Our site centres on a phenylalanine, set on a helix among leucines and ringed by charged side chains. It belongs to FliS, a bacterial flagellar secretion chaperone, and we approach it with a nanobody.

Here is the target: MDNYKSIQIETATPERLLLMLYDGAIRFLNVAIQAIEDKQIETTHNNLLKAEAIIIELMSVLNFEVGGEISKNLFSLYDFMYRHLVQANIKKDADMVREVVGLLSDLRKTWAEAAIIAGQMRKDGKLGEQPGPTTGAITFAG

And here is our starting design: DVQLQESGGGLVQAGGSLRLSCAASGSISSLLAIGWWRQAPGKEREFVARIYPGIGISLADSVKGRFTISIDSAENTLALQMNRLKPEDTAVYYCFAILKDYYWGQGTQVTVSS

Every structure and outcome we discuss is a prediction, with no measurement behind it. Numbering is sequential along each chain, not by an antibody scheme.

At the start, the binder's L32, in CDR1, rests against target S76 and L77. In CDR2, R50, Y52 and S58 converge on target D106. In CDR3, I98 and Y102 meet that target phenylalanine, F80.

## Design 1

L32M/I98M: a worse binder, by prediction. Binder L32 lay against target S76 and L77, and I98 against target F80 and L103. With the methionines, no reliable pose emerges. Flexible chains may fit less well than branched ones, but we cannot separate the two substitutions. We keep the starting design.

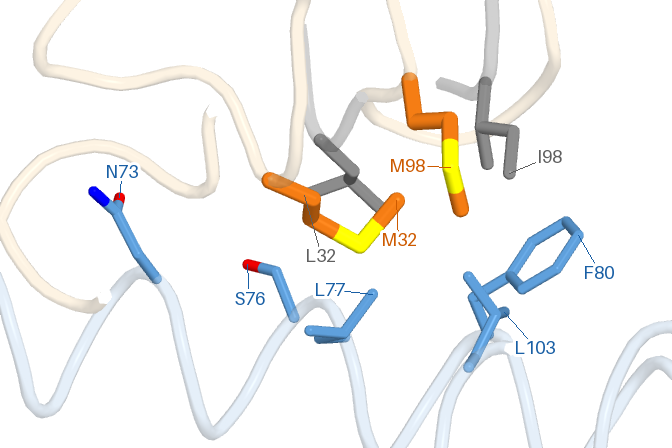
L32M/I98M near target L77, F80 and L103, with old side chains gray, new ones orange and target residues blue. Dashes in these pictures mark polar contacts in a single prediction; some don't hold up in repeat predictions, and the text doesn't count them.

## Design 2

In silico, L32H/D101N should lower affinity for the target. A polar ring replaces the leucine beside target L77, while binder D101, which only grazed target F80, loses its charge. The pose is too uncertain to say which matters, and we keep neither.

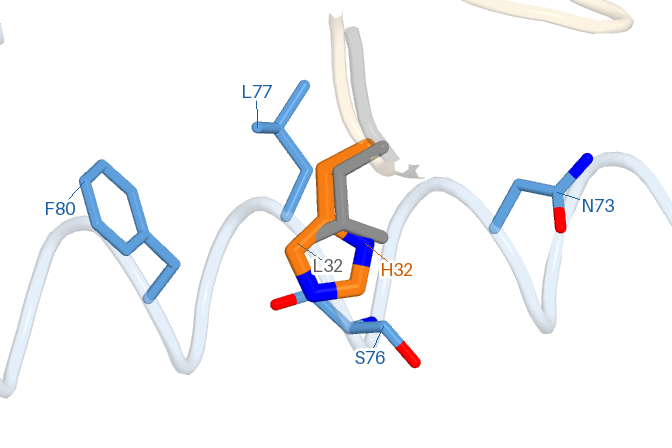
L32H beside target N73, S76, L77 and F80.

## Design 3

For Y52L/G56D, the predicted effect on binding is favorable. In CDR2, L52 gives up the tyrosine's hydrogen bond to target D106 but keeps target L77 and reaches L107, leucine among leucines. Binder D56, where glycine hardly touched the target, gains a salt bridge to K109 and a hydrogen bond to T110, despite the like charge of target D106 nearby. Either substitution could be responsible, and this becomes the best design so far.

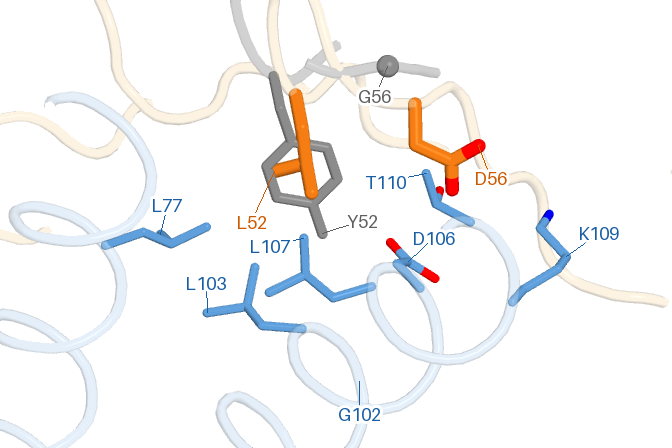
Y52L/G56D among target L77, D106, L107, K109 and T110.

## Design 4

D56I/Y102K: a weaker binder than design 3, as modelled. Binder I56 trades the aspartate's polar bonds for packing against target D106. In CDR3, K102 keeps target F80, loses H84 and forms a salt bridge with E99, while binder D101 pairs with target R83. These mixed gains and losses don't explain the result. We stay with design 3.

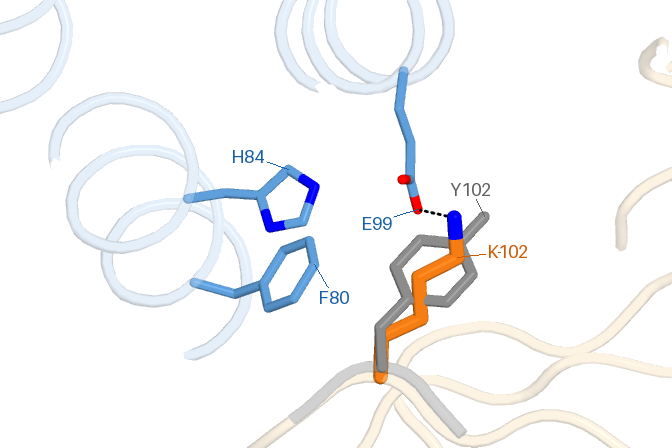
Y102K beside target F80, H84 and E99.

## Design 5

In silico, L52N should sharply lower affinity. Binder L52 sat against target L77 and L107, and with asparagine the nanobody finds no convincing pose. The two side chains are similar in size, so the likely trouble is a polar amide on an oily patch. Leucine stays.

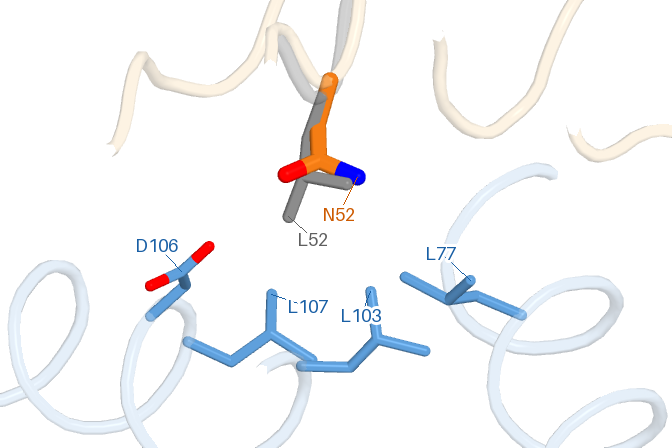
L52N laid onto the earlier design's pose, near target L77, L103, D106 and L107.

## Design 6

For L32Y/Y102R, the computed effect is strongly unfavorable. Binder L32 touched target S76 and L77, and Y102 touched target F80, H84 and E99. The variant cannot be placed with confidence. A bulky ring at 32 might crowd the helix, though this pair alone cannot tell us. Design 3 stands.

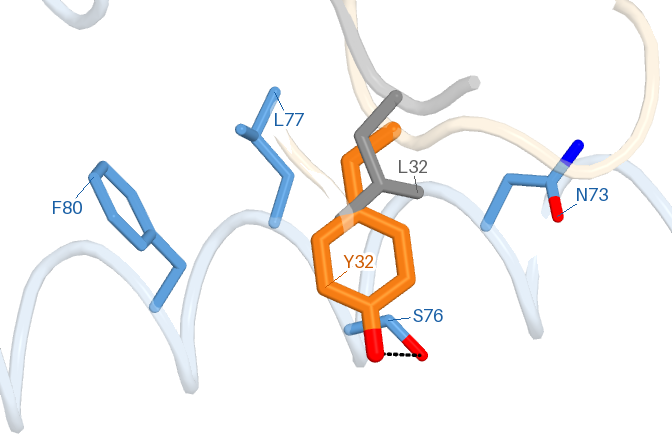
L32Y beside target N73, S76, L77 and F80.

## Design 7

Y102R alone: a better binder, we predict. The arginine loses target H84 but still lies against F80, and adds a salt bridge to E99. A long chain with a positive tip plausibly suits an aromatic ring beside an acid. Elsewhere, binder R45 pairs with target E99, binder D101 pairs with target R83, and binder L32 reaches target N73. This points to L32Y as the problem in design 6. We carry R102 forward.

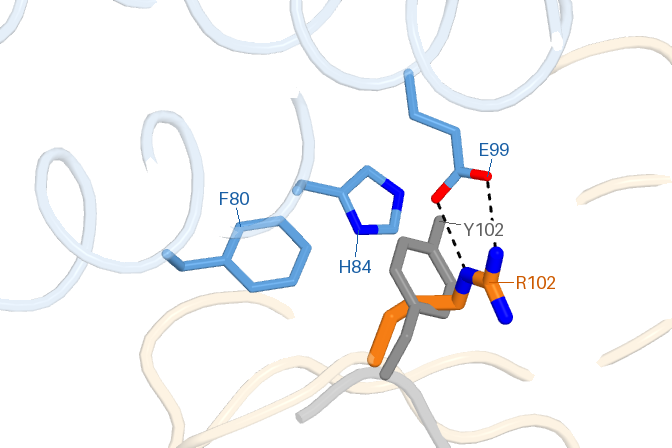
Y102R beside target F80, H84 and E99.

## Design 8

In silico, D56I should raise affinity for the target. The binder gives up its salt bridge to target K109 and hydrogen bond to T110, and packs against D106 and K109 instead. Removing an acid from beside another acid may outweigh those losses. Binder E44 also gains a salt bridge to target R98, while binder I55 leaves target L74.

We keep I56. Notice that it also appeared in design 4, with lysine at 102, so a losing pair need not condemn both members.

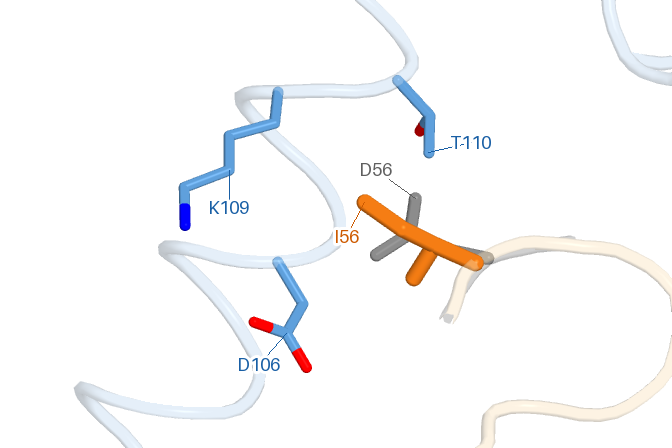
D56I beside target D106, K109 and T110.

## Design 9

For R50K, the expected effect is strongly unfavorable. Binder R50 formed a salt bridge with target D106, leaned on L103 and hydrogen-bonded to the backbone of G102. Lysine keeps the charge, yet yields no dependable pose. Presumably its single amine cannot span the partners that arginine's broad guanidinium group does. We retain R50.

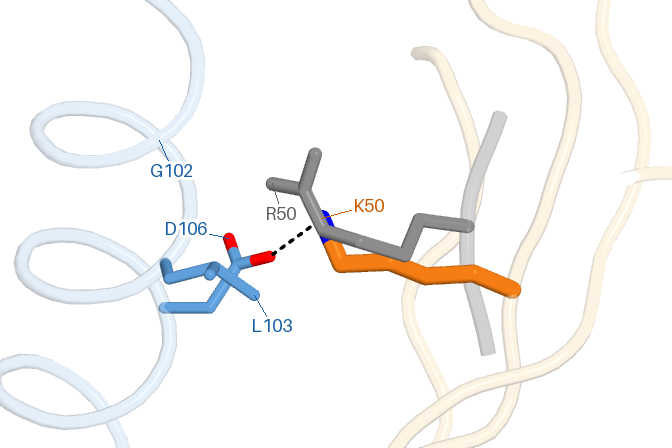
R50K beside target G102, L103 and D106.

## Design 10

L32G/P53V/K100S: a better binder in the model. The pose shifts. Binder G32 now only brushes target N73 and L77, while its neighbours S29 and L31 gain backbone hydrogen bonds to N73, perhaps because a smaller residue lets CDR1 approach. Binder V53 meets target N73 and L74, where proline had no steady contact. Binder S100 keeps the backbone hydrogen bond to target R83 and adds a hydrogen bond to D79.

Target L103 gains binder L52 and loses binder I98, while binder E44 and I56 let go of target R98 and K109, respectively. We cannot credit any one substitution, and all three enter the best design so far.

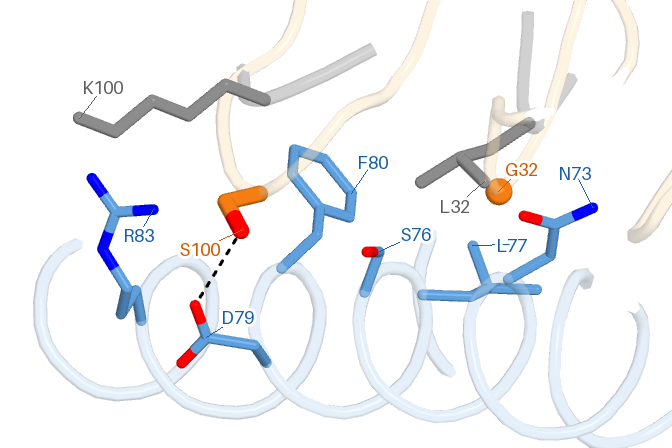
L32G/K100S along target N73, S76, L77, D79, F80 and R83.

## Design 11

In silico, I56L should greatly lower affinity. In the shifted pose, binder I56 nestles against target L107, T110 and W111. Leucine keeps the first two but exchanges W111 for D106. The position of the branch may matter for reaching the tryptophan, although that seems a small change for so large a loss. Isoleucine stays.

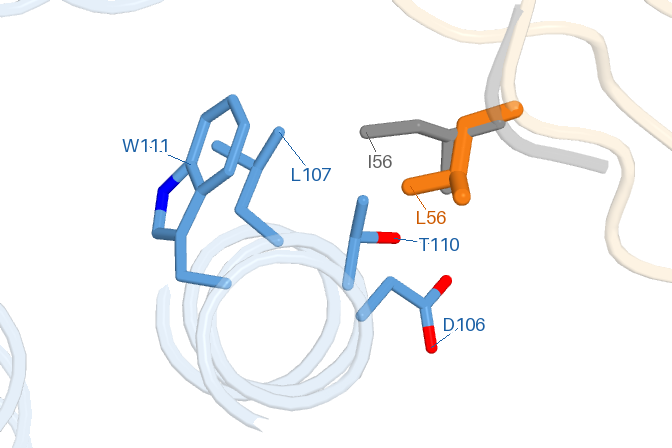
I56L among target D106, L107, T110 and W111.

## Design 12

For G32L/R50F/R102G, the predicted effect is strongly unfavorable. Bulk returns to CDR1, and the binder loses the arginines that paired with target D106 and E99. No credible pose remains. Losing those salt bridges is a plausible cause, but the substitutions are entangled. We stay with design 10.

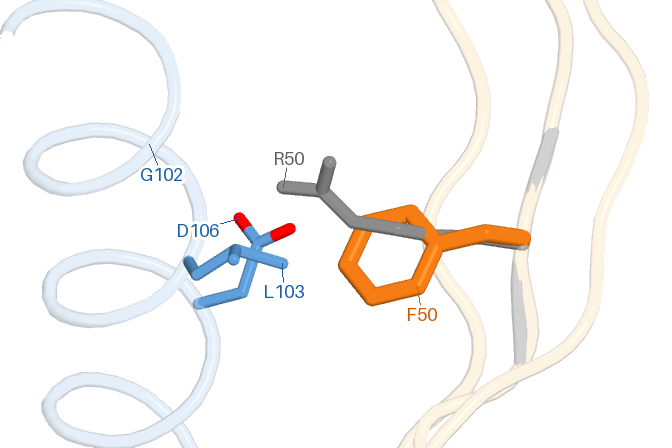
R50F laid onto the earlier design's pose, near target G102, L103 and D106.

## Design 13

I98K/D101Y: a much worse binder, by prediction. In CDR3, I98 covered target L77 and F80, and D101 paired with target R83. The variant has no trustworthy pose. A charge on that hydrophobic surface could be costly, and so could the missing salt bridge. We take neither substitution.

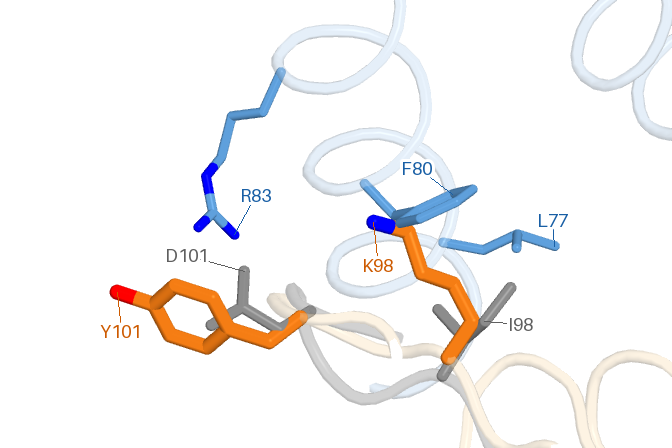
I98K/D101Y laid onto the earlier design's pose, near target L77, F80 and R83.

## Design 14

In silico, S100Q should weaken binding. Binder Q100 preserves the backbone hydrogen bond to target R83 but loses the bond to D79. The original lysine lacked it too, suggesting that serine's short reach places its hydroxyl well. We keep serine.

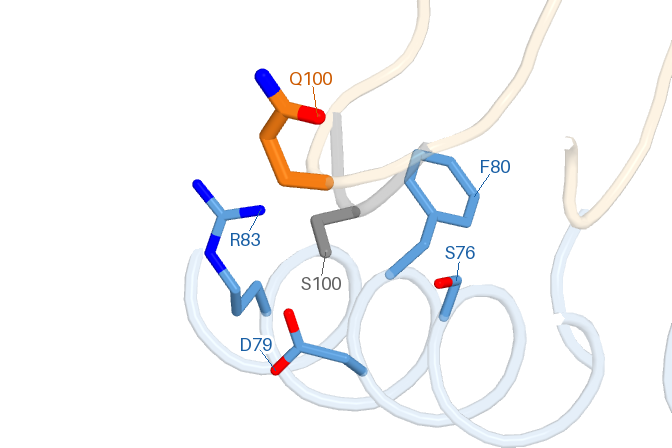
S100Q beside target S76, D79, F80 and R83.

## Design 15

For S29L/D101R, the computed effect is unfavorable. Binder L29 retains the backbone hydrogen bond to target N73. At 101, the salt bridge to target R83 disappears, the arginine merely skims F80, and binder S100 also loses its bond to R83. Charge reversal looks the likelier cause, though it isn't tested alone. Design 10 remains the best design so far.

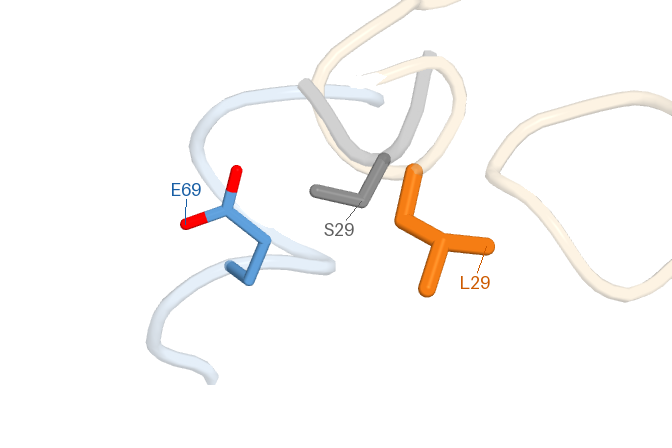
S29L near target E69.

## Design 16

I57K/L99N: a better binder, as computed. Position 57, in CDR2, has no steady target contact before or after, and position 99, in CDR3, only grazes target S76 either way. Both become more polar, but the contacts don't explain the gain. We keep both.

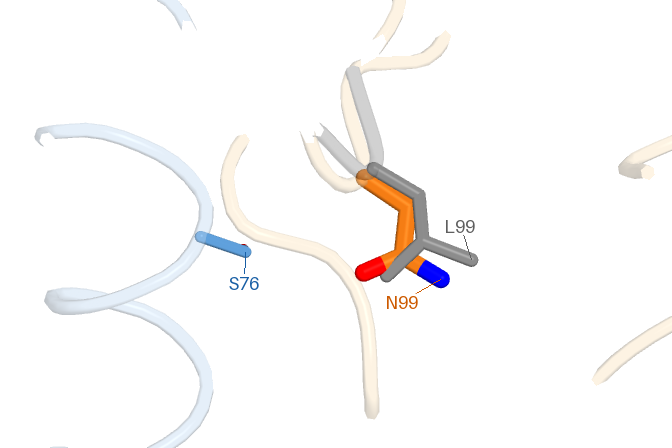
L99N near target S76.

## What FliS asks of a binder

Design 16 is our overall best, predicted to bind far better than the start. It carries L32G/Y52L/P53V/G56I/I57K/L99N/K100S/Y102R, and its interface is modelled with confidence.

Here is its sequence: DVQLQESGGGLVQAGGSLRLSCAASGSISSLGAIGWWRQAPGKEREFVARILVGIIKSLADSVKGRFTISIDSAENTLALQMNRLKPEDTAVYYCFAINSDRYWGQGTQVTVSS

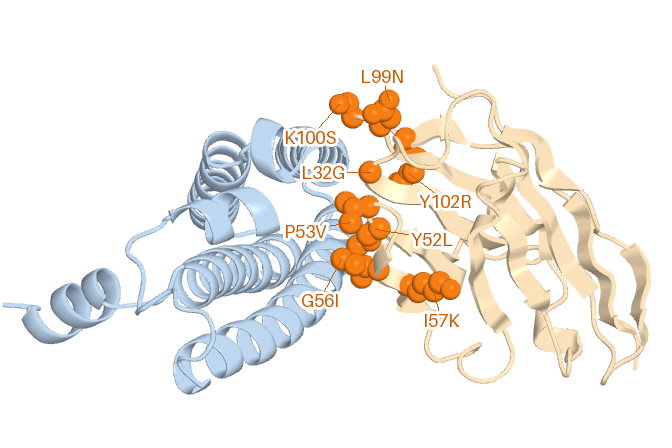
The final complex, with the target pale blue, the binder pale orange and side chains that differ from the start as orange spheres.

So what do the predictions favor? First, branched hydrophobic side chains: binder L52 on target L77, L103 and L107, binder V53 on L74, binder I56 reaching W111, and binder I98 on L77 and F80.

Around these, they favor matched polar partners: binder arginines at 50 and 102 for target D106 and E99, an aspartate at 101 for target R83, and a serine at 100 for target D79. Glycine at binder position 32 accompanies backbone hydrogen bonds from CDR1 to target N73.

They argue against rings at binder position 32, polar or charged groups at 52 and probably 98, and probably a positive charge at 101. And they urge care with conservative swaps, since lysine at 50 and leucine at 56 each bring a large predicted loss in binding.